Client: Which surface does the binder cover? The target is a DUF493 family protein from Myxococcota, possibly just one domain: MNERGSEAAPSRELLLATHAFPGEYIVKAFGPGTEEFREAVHAQAGAVVGASRLRSAERATRSATRICITLTLHVHSVEEVIGVYAGISSVPNLIMLL

The starting minibinder is: MSEKELKEKLIKEYKDALEDAALDAMNKADELAKKKGGMSEKEFLKEVRRRMEKFLKKHPEAREVVFKMPEEQ

In silico complex, binder last:
């Protein structure tokens, strides 16, 4: 059984118990402060929800070598949340996913 | 506010607190790089958990409604 919380999506049951669908959902992805990482995260999320339902913000470490990308998703269903977590989990050099 | 709405708000607050803790731990890792080559993944996760301790003491119910921290102890 995999207990690696941040690299695994929350259960479908937990998502349904804690969020309304359709609705807003927040995902946070931590990784290197590179354009490759930024582009991959946005591409994975956009493939599921589309660019018009995705907004992002970024915070960086003091040296800017690592960043947290905060995605605000306007999702139609719990399946879209699961899909975004699955897609971003495949991004190279991902450090943590919330 | 409904119970579901309260849980959603708690999860958002938890994620914000964890973001702060993770970025602060990463900044600490950068400082340690000058001395011993930084911080191992295990040390990083321990530092994040330590910084989250204050949040979890204030919100013990968060352990039951949020997904698990990276790598369990």
């Amino acid at each position: 059984m995999n207990e690696r919380g941040s690299e695994a999506a929350p259960s479908r049951e937990l998502l349904l118990a804690t969020h309304a669908f359709p609705g807003e959902y927040i995902v946070k992805a931590f990784g290197p402060g590179t354009e490759e990482f930024r582009e991959a995260v946005h591409a994975q999320a956009g493939a599921v929800v589309g660019a018009s339902r995705l907004r992002s913000a970024e915070r960086a470490t003091r040296s800017a070598t690592r960043i947290c990308i905060t995605l605000t998703l306007h999702v139609h269903s719990v399946e879209e949340v699961i899909g975004v977590y699955a897609g971003i989990s495949s991004v190279p050099n991902l450090i943590m996913l919330l | 506010m409904s119970e579901k709405e309260l849980k959603e708000k708690l999860i958002k607050e938890y994620k914000d607190a964890l973001e702060d803790a993770a970025l602060d731990a990463m900044n600490k890792a950068d400082e340690l790089a000058k001395k011993k080559g930084g911080m191992s993944e295990k040390e990083f996760l321990k530092e994040v958990r330590r910084r989250m301790e204050k949040f979890l003491k204030k919100h013990p119910e968060a352990r039951e409604v949020v997904f698990k921290m990276p790598e369990e102890q």

Consultant: Its long first helix lies across the target's strands, reaching a helix and loops on either side. Every structure and binding outcome here is computed, not measured. Each mutant is compared with the parent, the best design so far.

Client: Take p.Glu8Leu/p.Asp16Thr/p.Glu19His. In the binder's first helix, Glu8 touches target His19, Asp16 pairs with target Lys28, and Glu19 with target Lys28 and Arg59. Better, worse or the same?

Consultant: Much worse, by prediction. Leu8 keeps its contact, Thr16 has no steady partner, and the binder's new histidine only hydrogen-bonds and packs. Losing salt bridges to this positive patch probably hurts.

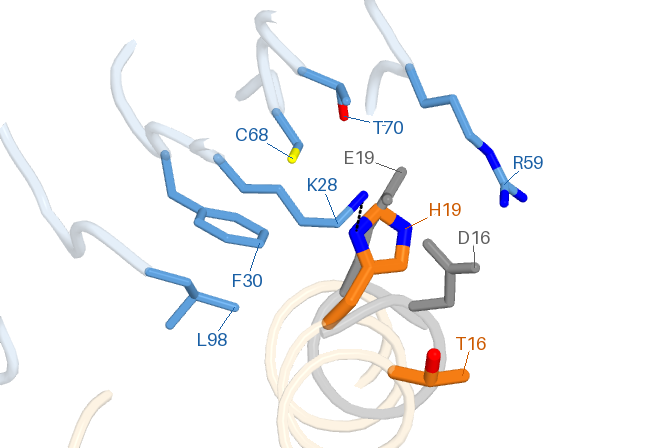
p.Glu19His and p.Asp16Thr near target Lys28, Phe30 and Arg59, with old side chains gray, new ones orange and target residues blue. Here and below, any dashes link polar atoms that lie close in one sampled model; the text goes by what most predictions agree on, which may be fewer bonds.

Client: Binder loop residue Glu72 has no steady target contact. What's the binding outcome of p.Glu72Asn?

Consultant: No meaningful shift is predicted. Asn72 finds no partner either, so the charge seems dispensable.

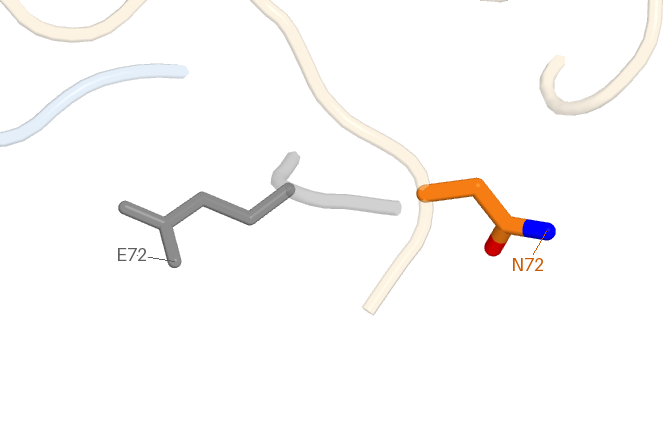
p.Glu72Asn, with the old binder overlaid on the new pose and no target residue close enough to draw.

Client: What's the verdict on p.Ile11Leu/p.Glu19Tyr/p.Val65Leu? Besides changing Glu19, it replaces Ile11, against target Thr18 and His19, and third-helix Val65, which grazes target Leu14 and Thr18.

Consultant: Unfavourable, with weaker predicted binding. The binder shifts, Leu11 meets target Leu14 and Thr18, and Leu65 remains peripheral. Tyr19 packs on target Lys28, Phe30 and Cys68 but cannot form salt bridges, a plausible cost.

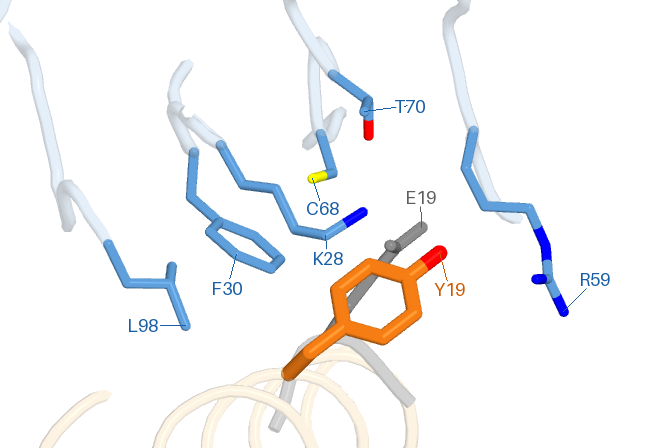
p.Glu19Tyr beside target Lys28, Phe30, Arg59 and Cys68.

Client: Ala22, in the first helix, rests on target Phe30. How does p.Ala22Ser compare?

Consultant: Better, in the model, so it becomes the parent. Ser22 rests on the same ring, and the contacts don't explain the gain.

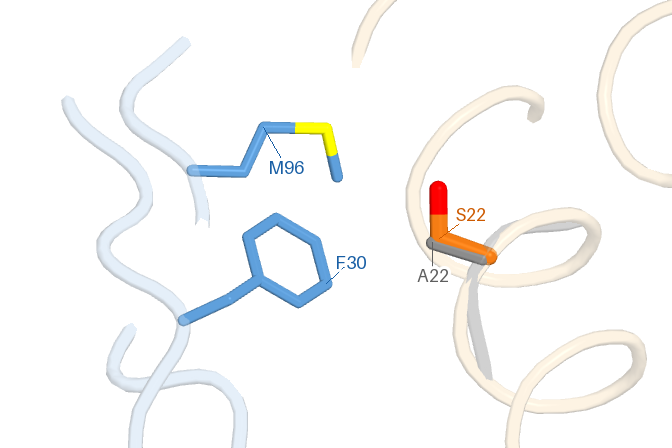
p.Ala22Ser beside target Phe30 and Met96.

Client: What comes of p.Lys4Phe/p.Glu8Asp/p.Phe67Lys? Lys4 hydrogen-bonds to the target's Leu16 backbone and touches its Ala17, Thr18 and His19. Glu8 meets that histidine too, and loop residue Phe67 lies against target Pro10 and Leu98.

Consultant: A reduction in predicted binding. Asp8 hydrogen-bonds to target His19, but Phe4 retains only target Ala17, and Lys67 disengages. Lost packing at either end could be responsible.

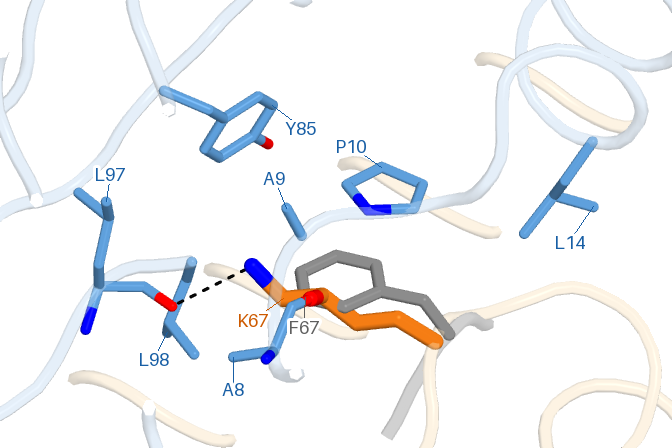
p.Phe67Lys near target Pro10, Tyr85 and Leu98.

Client: And the verdict on p.Lys7Leu/p.Lys15Arg/p.Glu41Asp? Lys7 touches target Thr18, and second-helix Glu41 has no steady partner. Lys15 hydrogen-bonds to the target's Tyr25, Tyr85 and Ile26 backbone, and packs against its Lys28 and Leu98.

Consultant: Strongly unfavourable for predicted binding. Leu7 keeps its contact and Asp41 stays free. Arg15 loses the packing and the bond to target Tyr25, and the binder shifts. Arginine's broader tip may fit poorly despite its matching charge.

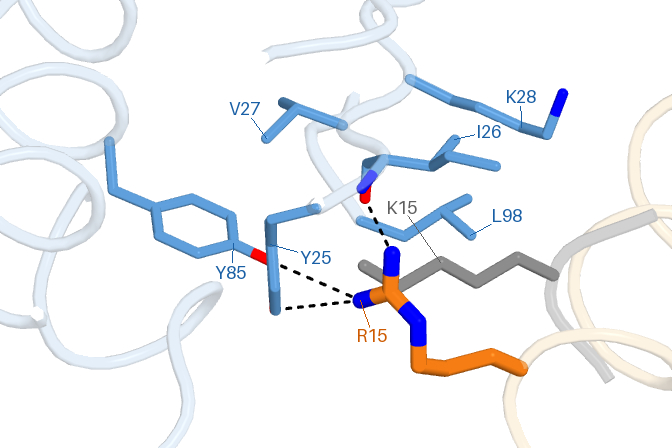
p.Lys15Arg among target Tyr25, Ile26, Lys28 and Tyr85.

Client: Is p.Glu19Phe/p.Ser22Pro/p.Glu41His better, worse or the same? It replaces the salt-bridging Glu19, Ser22 on target Phe30, and the unpartnered Glu41.

Consultant: Far worse, as modelled. Phe19 touches only target Lys28, Pro22 meets target Phe30 and Met96, and His41 brushes target Arg66. The salt bridges vanish, and proline probably strains the helix.

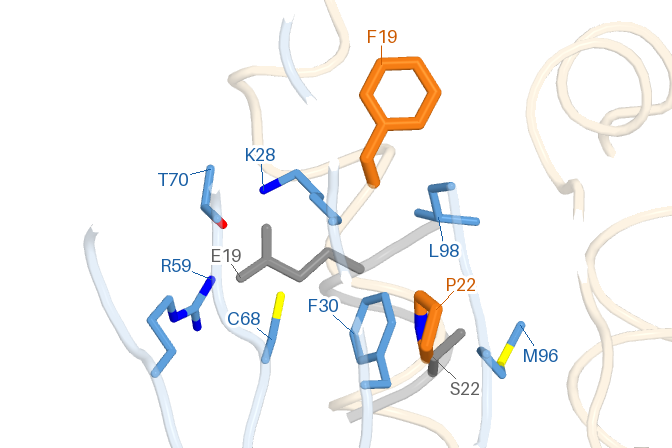
p.Glu19Phe and p.Ser22Pro near target Lys28, Phe30, Arg59 and Met96.

Client: What's the outcome of p.Phe67His, changing the ring against target Pro10 and Leu98?

Consultant: No real change is expected. His67 keeps that packing, adds target Tyr85 and hydrogen-bonds to the target's Ala8 backbone. A polar ring seems an even trade.

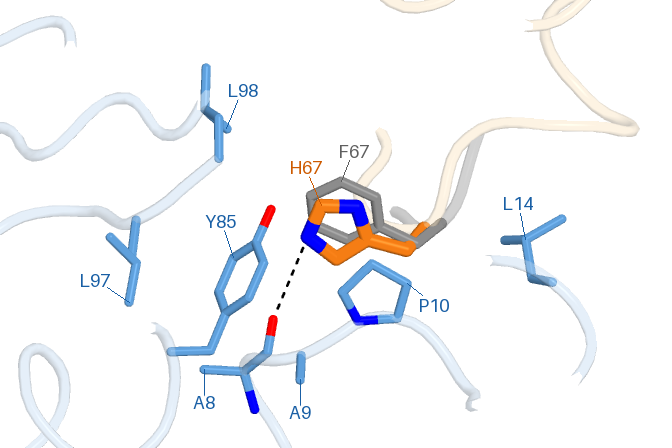
p.Phe67His beside target Ala8, Pro10, Tyr85 and Leu98.

Client: How do you judge p.Glu41Asn/p.Phe67Val/p.Lys68Pro? Glu41 is free, Phe67 makes that same packing, and neighbouring Lys68 grazes target Glu7.

Consultant: Neutral, with predicted binding essentially unchanged. Asn41 bonds to the target's Met1 backbone, Val67 packs on target Ala8 and Pro10, and Pro68 has no steady contact. This parent apparently tolerates varied loop residues.

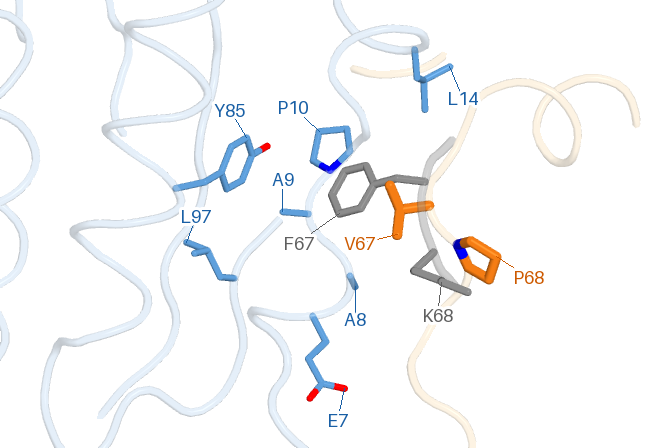
p.Phe67Val and p.Lys68Pro near target Glu7, Ala8 and Pro10.

Client: First-helix Leu23 packs against target Phe30 and Arg59. Where does p.Leu23Tyr stand?

Consultant: Much worse, the prediction says. Tyr23 leaves target Phe30 to lie along target Arg59, Ala60 and Thr61, while binder Glu19 and Asn27 lose some packing. The larger ring probably disturbs its neighbours' fit.

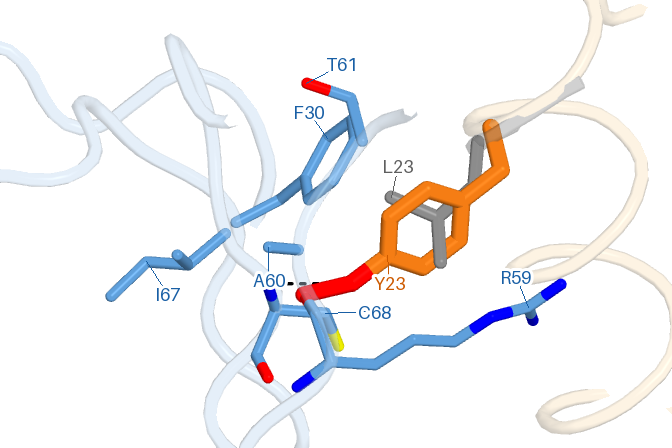
p.Leu23Tyr beside target Phe30, Arg59, Ala60 and Thr61.

Client: What results from p.Lys7Pro/p.Lys15Glu/p.Leu18Val? Lys7 touches target Thr18, Lys15 bonds to the target's tyrosines and backbone, and Leu18 packs on target Leu98.

Consultant: A large reduction in computed binding. Val18 keeps its contact, but Pro7 only skims its partner, and Glu15 merely packs on target Lys28. Glutamate cannot donate lysine's hydrogen bonds, and proline may also unsettle the helix.

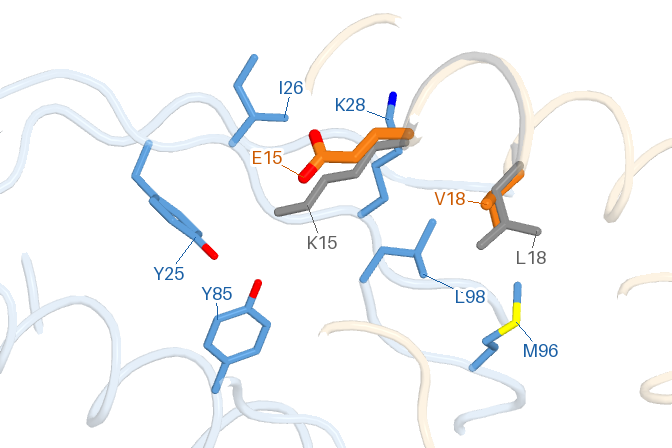
p.Lys15Glu and p.Leu18Val near target Tyr25, Lys28, Tyr85 and Leu98.

Client: Your verdict on p.Glu8Ala/p.Lys15Trp/p.Glu19Asp? That covers Glu8 on target His19, the hydrogen-bonding Lys15, and Glu19 between target Lys28 and Arg59.

Consultant: Very unfavourable, with far weaker binding predicted. The binder shifts, Ala8 loses contact, and Trp15 hardly reaches target Tyr25. Asp19 pairs with target Lys28 alone, perhaps being too short for Arg59. The mutations' shares can't be separated.

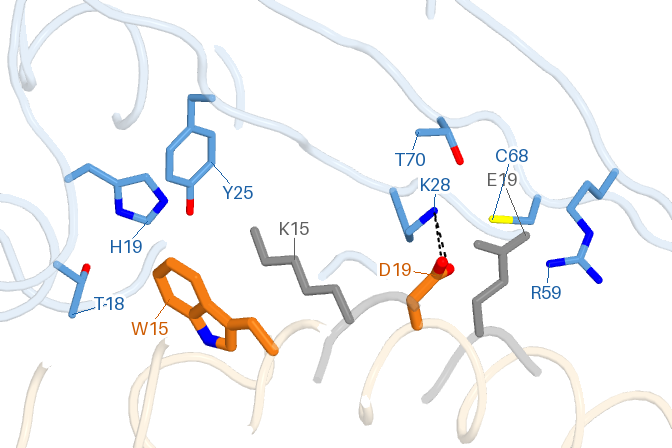
p.Glu19Asp and p.Lys15Trp near target Tyr25, Lys28 and Arg59.

Client: Lys68 only grazes target Glu7. Is p.Lys68Arg better, worse or the same?

Consultant: About the same, by prediction. Arg68 packs on target Met96 and Leu98, which apparently isn't enough to matter.

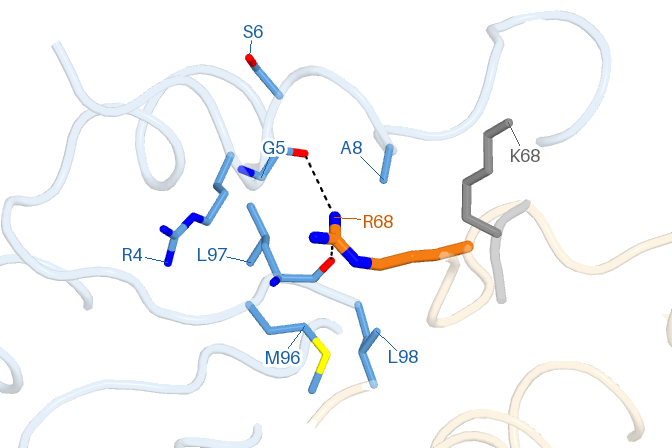
p.Lys68Arg near target Met96, Leu97 and Leu98.

Client: What's the outcome of p.Lys4Arg, where lysine bonds to the target's Leu16 backbone and lies along its next residues?

Consultant: No meaningful shift in modelled binding. Arg4 loses that bond but packs from target Ala17 through Ala20, which may compensate.

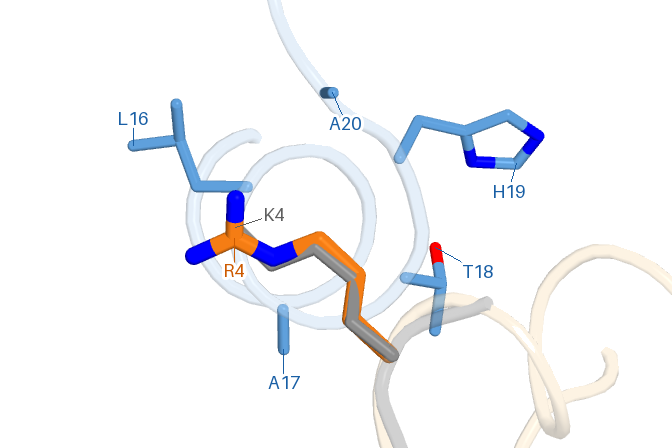
p.Lys4Arg beside target Leu16, Ala17, Thr18, His19 and Ala20.

Client: And the verdict on p.Ile11Ser/p.Phe67His/p.Lys68Arg? Ile11 packs on target Thr18 and His19, Phe67 on target Pro10 and Leu98, and Lys68 brushes target Glu7.

Consultant: Favourable: predicted binding improves, and this becomes the parent. Ser11 scarcely touches the target, but His67 and Arg68 both form backbone hydrogen bonds with target Leu97. His67 packs on target Pro10, Tyr85 and Leu98. Arg68 bonds to the target's Ser89 backbone and lies against its Leu94, Met96 and Leu97.

The loop seems to fasten onto the target's last strand. Each loop mutation is neutral alone and Ser11 is untested alone, so credit goes to the combination.

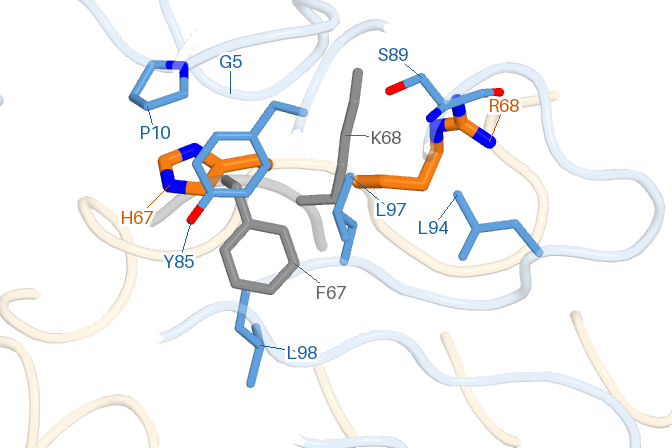
p.Phe67His and p.Lys68Arg near target Tyr85, Ser89, Leu97 and Leu98, with the old binder overlaid on the new pose.

Client: With Arg68 now against the target's Ser89 and last strand, how does p.Arg68Asn compare?

Consultant: Far worse, as computed. Asn68 bonds to target Ser89 and touches Leu94, but loses target Met96 and Leu97, backbone pairing included. In this parent, arginine's reach probably holds the loop in place.

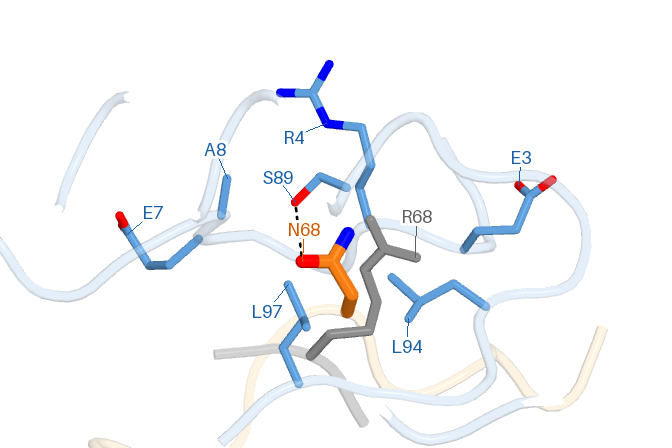
p.Arg68Asn near target Ser89, Leu94 and Leu97.

Client: What's the outcome of p.Lys15Tyr, replacing the lysine bonded to target Tyr25, Tyr85 and the Ile26 backbone?

Consultant: A large predicted reduction. Tyr15 still packs on target Lys28 and Leu98, but the hydrogen bonds disappear, and binder Lys4 and Lys7 lose contacts. This lone mutation suggests that the site needs lysine's slender chain and amino tip.

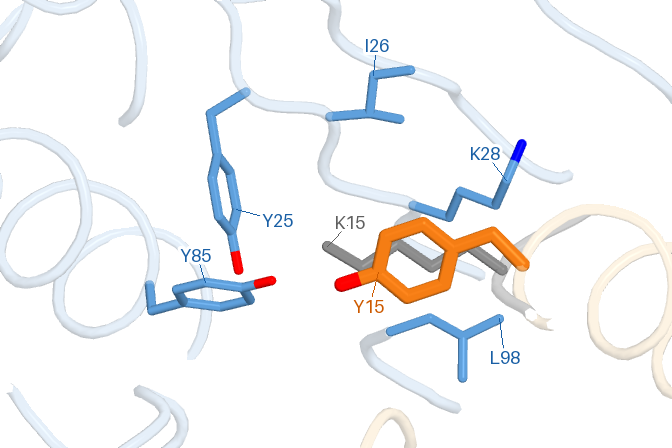
p.Lys15Tyr among target Tyr25, Ile26, Lys28, Tyr85 and Leu98.

Client: Which design is best overall?

Consultant: The one carrying p.Ile11Ser/p.Ala22Ser/p.Phe67His/p.Lys68Arg, with a confidently modelled interface and far better predicted binding than the start: MSEKELKEKLSKEYKDALEDASLDAMNKADELAKKKGGMSEKEFLKEVRRRMEKFLKKHPEAREVVHRMPEEQ

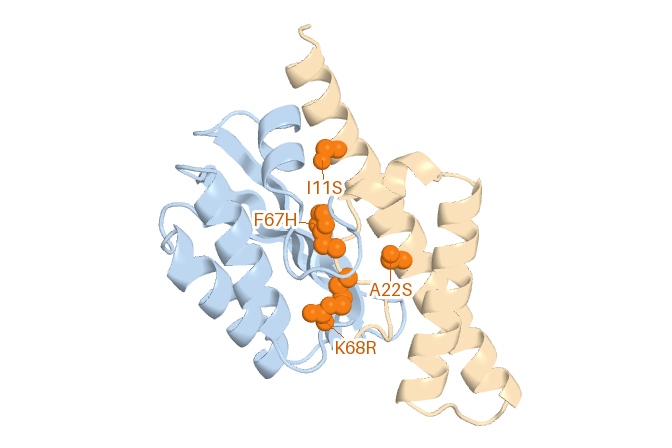
The final complex, with the target pale blue, the binder pale orange and side chains that differ from the start as orange spheres.

Client: So what does this target want from a binder?

Consultant: The predictions favor Lys15 hydrogen-bonding to the target's Tyr25, Tyr85 and Ile26 backbone. They favor acids at binder positions 16, 19 and 20, facing target Lys28 and Arg59, though that evidence comes from combined mutations and contacts. Around target Phe30, they favor small Ser22 and aliphatic Leu23, with Met26 packing alongside. His67 and Arg68, together with Ser11, suit a loop paired with the target's last strand. Binder position 4 accepts lysine or arginine.

They argue against replacing Lys15, putting tyrosine at 23, or shortening Arg68 to asparagine once the loop is seated. Less directly, they discourage changing Glu19 or placing prolines in the first helix.